User: A glutamate sits among the isoleucines and valines on one face of my target, a PilZ domain-containing protein.

Target: MHIGQDTQQRDDRRAHRKSVESTEPVINVITGLSMGHIGNMSRTGVMLIGATRPDSNAIYQIILPLPLKNGTTLNIEVGVQEQWHDQAASTDQYWVGYRIVAISDEDHARLQNWLELPE

Starting minibinder: PEEFKSLPKEEQAKLIQELINKVKDEEIKIKFAKIVLEVRKKPPKTISAEEVLEVVERFLKLVQ

A model of the two together, with the target as the first chain:
């Protein structure tokens, strides 16, 4: 955990990461192409798992399919920036950490509510 | 320019994605992400031809 003063307080909430077992694709809104699927989410970030290696610090607009217990999907749209990536031990998969840099007020509220739901 | 507008939407979208990812100014990158959210109408899931042109117009004003 890398800590600045104000970010440490928010990092406790960000460190609350919710695992996502759905394999529904995360779609790049601009290109229409899949960027993989969600590994986990927090209030401020998302980790994607996929075959696509992003450019460093790249900006993408994506639709995140958040699964609900009733079997439906809550779709939110976010702008994200690549923070880190790693090649998984499986060699053709990348784990990519993105920071959320743009989100509508409506989708921000939906994300916060979804994060509060029991797993 | 007018040459850009004659391209298919898919090519326009690819070029814009590539362009923003070559920009080094972090403030401009973040403002671009906000522009896309402001222009986008959620359905359909993929950016429309009209939305691409609007994003391009706003982005060009941003970088001037």

How do they meet?

Advisor: Every structure and binding outcome here comes from prediction, not measurement. That glutamate, target E77, forms a salt bridge with binder R40. On the binder's second helix, Q17 hydrogen-bonds to target N28, and both Q17 and N21 to the backbone of target I59. Its third helix sets E26 against target Q81, V36 against target Q61, and L37 against target E77, A102 and I103.

User: What do the binder replacements K29G, K34R and K45L do?

Advisor: Predicted affinity decreases sharply. Glycine gives up K29's hydrogen bond to the target N57 backbone and may loosen the third helix. Binder Q17 also loses both hydrogen bonds, while L45 still rests on target I63. No single replacement can be blamed.

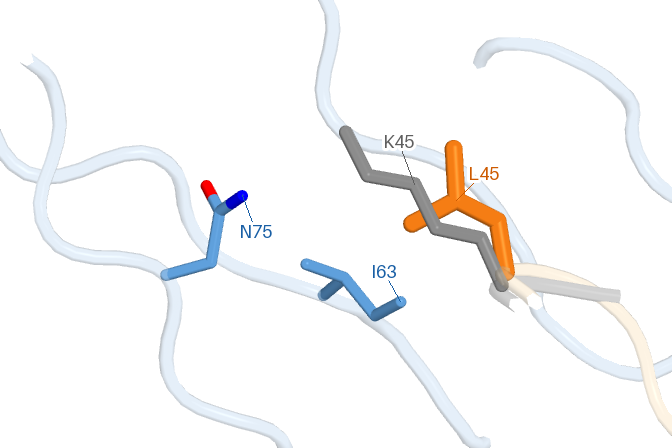
K45L beside target I63 and N75, with the old side chain gray, the new one orange and target residues blue. These views use one predicted model apiece and draw its polar contacts as dashes; the text counts only contacts that most of the models share.

User: And N21Q, K29R and T46P?

Advisor: There is a large decrease in predicted affinity. Binder Q21 and R29 keep their predecessors' contacts, and P46 meets target G32. However, binder Q17 loses target N28 and binder F32 leaves target I30, so the longer side chains may shift the fit.

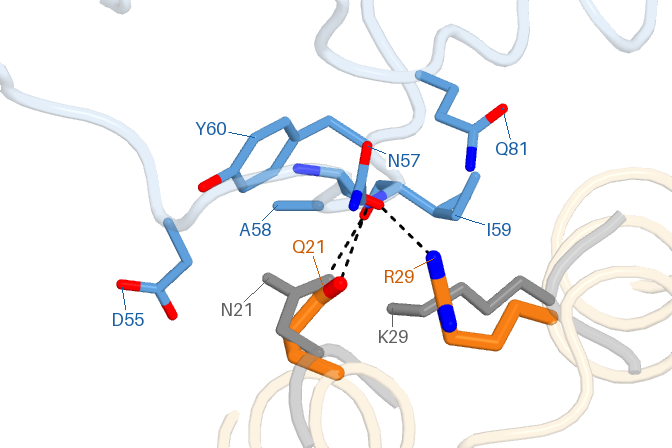
N21Q and K29R near target N57, A58 and I59.

User: How about A33L, V36S and K45V?

Advisor: Predicted affinity decreases steeply. L33 adds packing around target I59 and Q61, but S36 trades packing on Q61 for a hydrogen bond, and V45 only grazes target I63. The lost nonpolar contact may outweigh the gains.

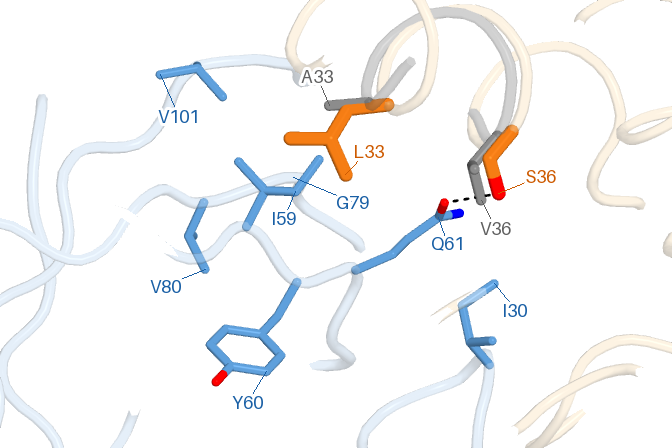
A33L and V36S with target I59, Q61 and G79.

User: What if A33L comes with A13K and E26D?

Advisor: Predicted affinity is about unchanged, so the start remains the running best. K13 still lies against target I30, D26 keeps the hydrogen bond to target Q81, and L33 again adds packing. This suggests the previous trial's loss comes from V36S or K45V.

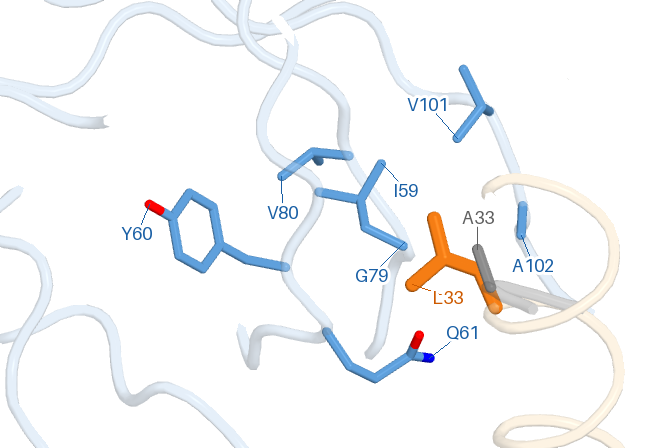
A33L among target I59, Q61 and G79.

User: What happens with Q17Y, I20L and K45I?

Advisor: A large decrease in predicted affinity follows. Tyrosine keeps the bond to the target I59 backbone but loses the one to target N28, which glutamine's amide reaches simultaneously. L20 makes no lasting contact, and I45 only brushes target I63.

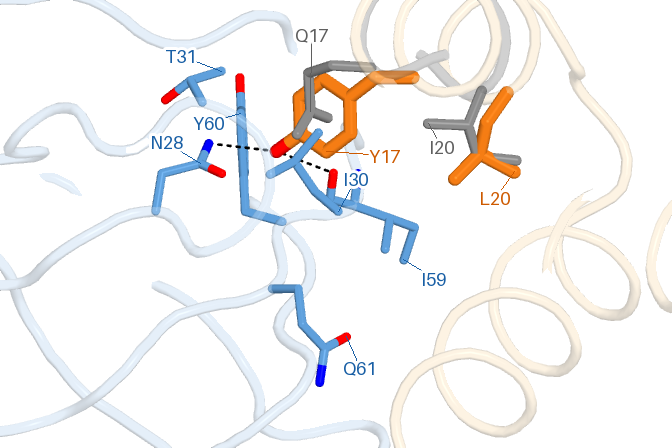
Q17Y and I20L near target N28, I59 and Y60.

User: And I20Y, E26Y and K29Q?

Advisor: Predicted affinity decreases greatly. The binder cannot be placed reliably, so contacts offer no explanation. Two added aromatic rings might crowd the area around target I59 and Q81.

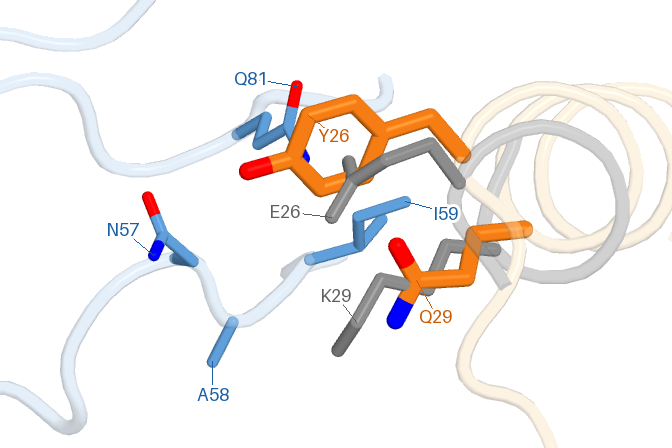
K29Q and E26Y with target N57, I59 and Q81.

User: How do K34L, L37W and I47L fare?

Advisor: They bring a steep decrease in predicted affinity, with no dependable bound structure. Tryptophan may be too large for L37's place against target A102 and I103, though replacing I47, which holds target V29, could also matter.

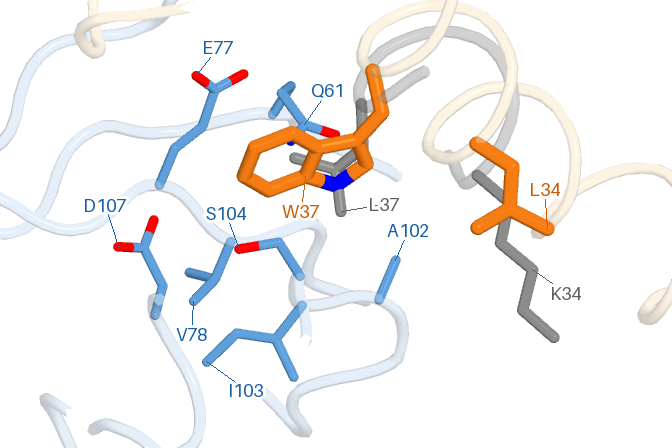
L37W and K34L near target E77, A102 and I103.

User: What about R40K and P44G in the binder's loop?

Advisor: Predicted affinity increases, making this the running best. K40 preserves both the packing on target V29 and the salt bridge to target E77. Where proline had no lasting contact, G44 hydrogen-bonds through its backbone to that same glutamate. Glycine's flexibility and free backbone NH plausibly help, but neither replacement is tested alone.

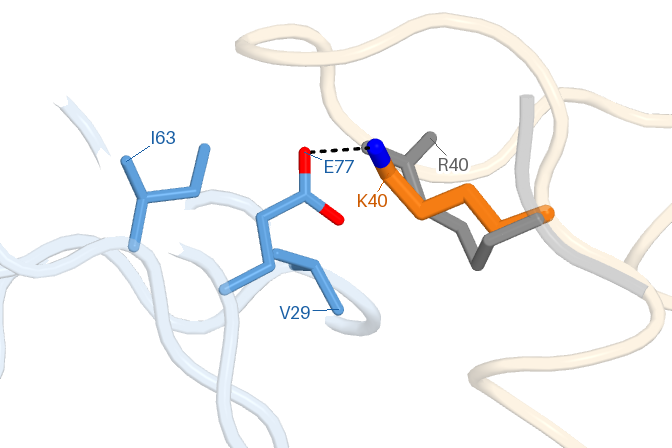
R40K beside target V29, I63 and E77.

User: From there, what do I16R, N21L and E26Q do?

Advisor: Predicted affinity decreases sharply. The modelled complex is too uncertain to read. Leucine lacks the amide that lets N21 bond to the target I59 backbone, which is one possible cause.

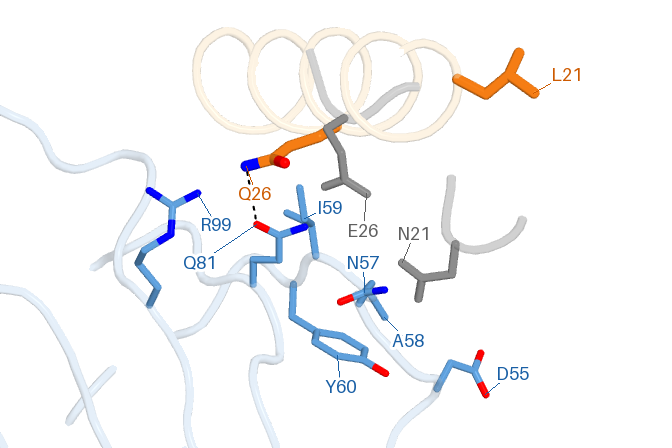
E26Q and N21L with target A58, I59 and Q81.

User: And binder I30Q, K45Q and V52L?

Advisor: This trial increases predicted affinity, and all three replacements carry forward. Q30 lies against target V101 as isoleucine did, Q45 stays at the fringe, and L52 on the fourth helix just reaches target I30. These small contact changes do not explain the gain.

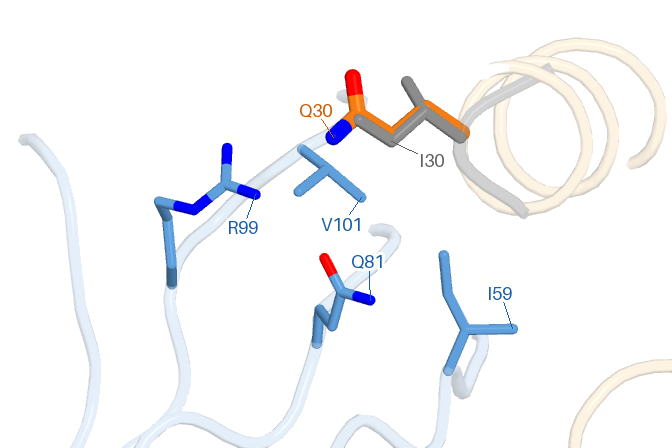
Binder I30Q near target Q81, R99 and V101.

User: What comes of K34H and L37D?

Advisor: Predicted affinity decreases. H34 gains packing on target A102, but D37 loses leucine's hold on target E77, A102 and I103, and binder K29 loses its bond to target N57. A carboxylate probably suits this partly nonpolar spot beside a glutamate poorly.

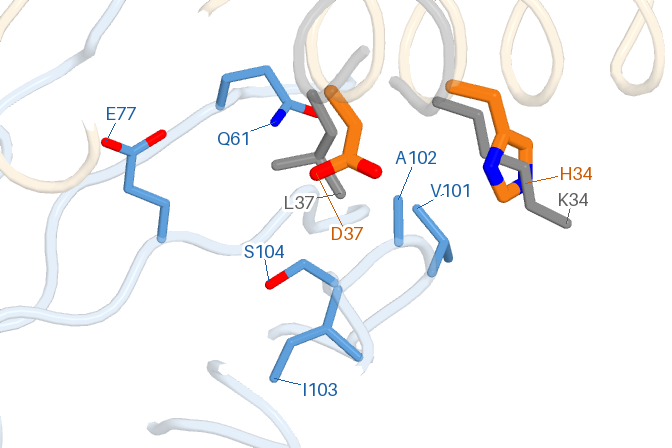
L37D and K34H beside target E77, A102 and I103.

User: How about P1M, I20V and E26D?

Advisor: An increase in predicted affinity makes this the new running best. M1 stays off the target, and V20 only skims target I59, as before. D26 keeps the hydrogen bond to target Q81, and binder Q30 now adds another. The shorter aspartate may leave room for this pairing, unavailable when E26D was tried with isoleucine at binder position 30, though its effect is not isolated.

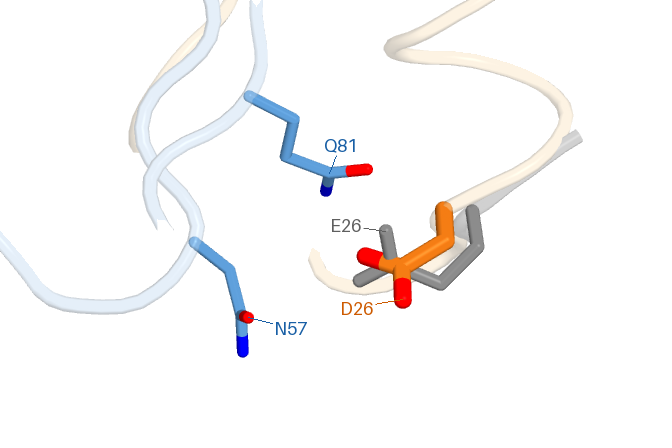
E26D with target N57 and Q81.

User: What do V36I, L37A and G44A do?

Advisor: Predicted affinity decreases greatly. I36 keeps valine's contacts, and A44 retains the backbone bond to target E77. A37 no longer reaches target A102 and I103, making that lost packing the likeliest cause.

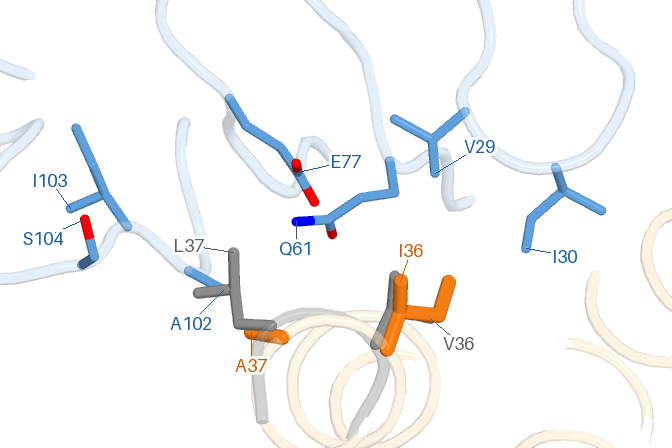
V36I and L37A near target Q61, A102 and I103.

User: And N21Q, L37V and P43D?

Advisor: Predicted affinity holds roughly steady, and the running best stays. V37 still covers target A102 and I103, and Q21 keeps asparagine's contacts. D43 gains a backbone bond to target E77 but brings a like charge close, perhaps cancelling the benefit. Binder Q17 loses target I59 and Y60 while keeping target N28.

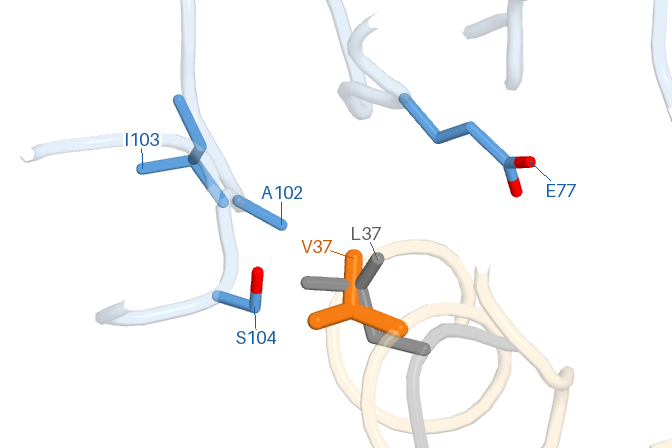
L37V beside target A102, I103 and S104.

User: What happens with A13K, Q17N and D26A?

Advisor: The result is a large decrease in predicted affinity. K13 still meets target I30, but N17, one carbon shorter than glutamine, loses both hydrogen bonds. Target Q81 also loses its bonds to binder positions 26 and 30. Either polar anchor could account for the loss.

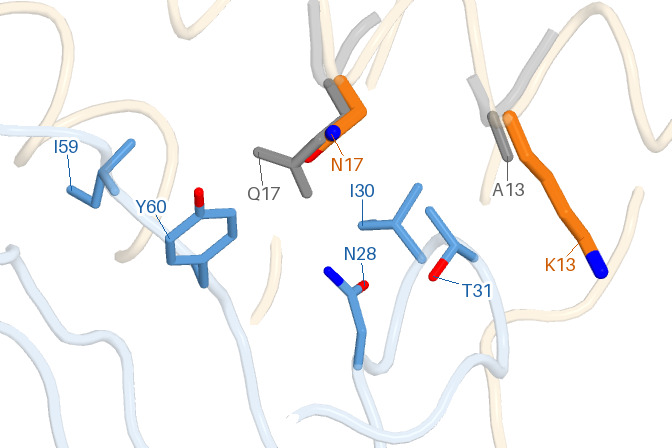
Q17N and A13K with target N28, I30 and Y60.

User: How do Q30I, Q45G and T46P fare?

Advisor: Predicted affinity barely moves, so none is kept. Binder I30 retains packing on target V101 without the bond to target Q81, G45 stays peripheral, and P46 settles against target G32. The second bond to Q81 seems dispensable, or else the new packing offsets its loss.

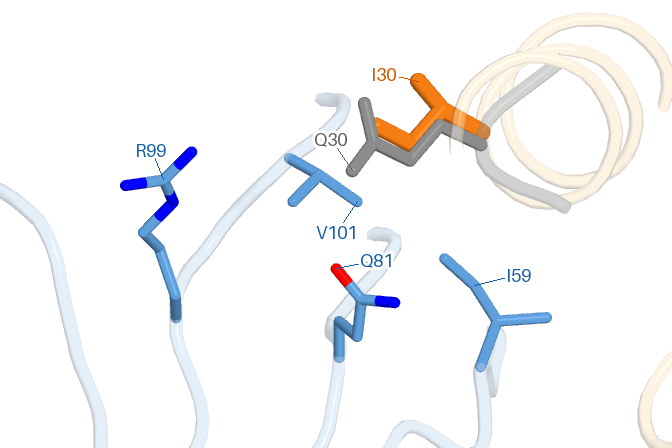
Q30I near target Q81 and V101.

User: What about N21Y, F32V and G44K?

Advisor: Predicted affinity decreases steeply. K44 keeps the backbone bond and adds a salt bridge to target D107, though near the positive target R110. Y21 leaves target A58 and I59 for D55, V32 loses the ring's packing on target I30 and Q61, and binder Q17 loses both hydrogen bonds. Those losses probably dominate.

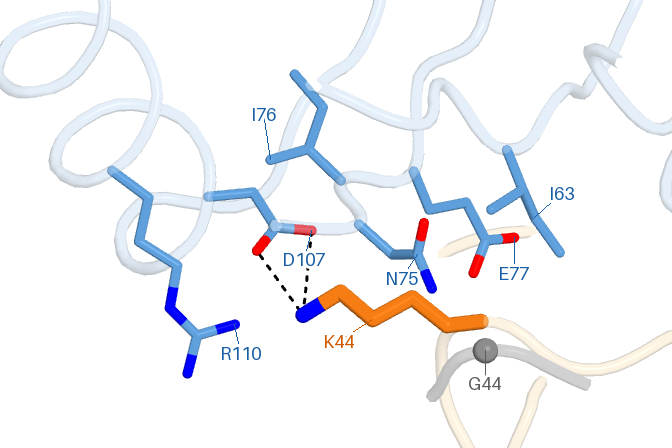
G44K among target N75, E77, D107 and R110.

User: And D26S with Q45M?

Advisor: Predicted affinity is essentially unchanged, and the running best stands. Serine hydrogen-bonds to target Q81 as aspartate does, suggesting that this position needs no charge. M45, like glutamine, only brushes target I63 and E77.

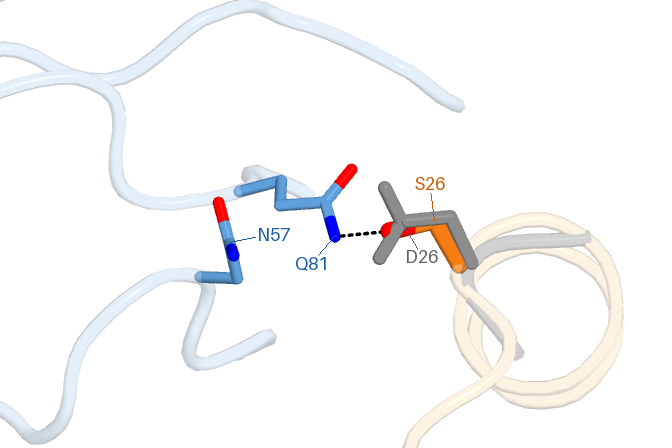
D26S beside target N57 and Q81.

User: Which design is best overall?

Advisor: The one carrying P1M, I20V, E26D, I30Q, R40K, P44G, K45Q and V52L, with a large increase in predicted affinity over the start and a confidently modelled interface.

Final design: MEEFKSLPKEEQAKLIQELVNKVKDDEIKQKFAKIVLEVKKKPGQTISAEELLEVVERFLKLVQ

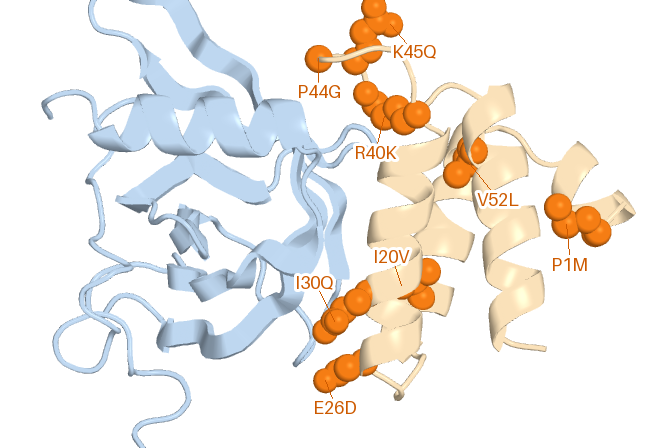
The whole final complex, with the target pale blue, the binder pale orange and side chains that differ from the start as orange spheres.

User: What does this target want from a binder?

Advisor: Because replacements come in groups, each preference is an inference. On the binder's second helix, the predictions favor glutamine at 17: every trial that shows its bond to target N28 breaking has a large decrease in predicted affinity. They also favor an amide at 21 for the target I59 backbone.

On the third helix, they favor a short hydrogen-bonding side chain at 26, such as aspartate or serine, facing target Q81, and lysine at 29 for the target N57 backbone. Position 30 accepts glutamine or isoleucine against target V101. Nonpolar packing comes from F32 and V36 on target I30 and Q61, and from leucine or valine at 37 on target A102 and I103.

In the loop, they favor K40 and G44 engaging target E77, with I47 holding target V29 and I30.

The predictions disfavor designs with aromatics at binder 17, 21 or 26, with aspartate, alanine or tryptophan at 37, or with smaller side chains at 29, 32 or 36. Extra contacts elsewhere do not appear to make up for disturbing these anchors.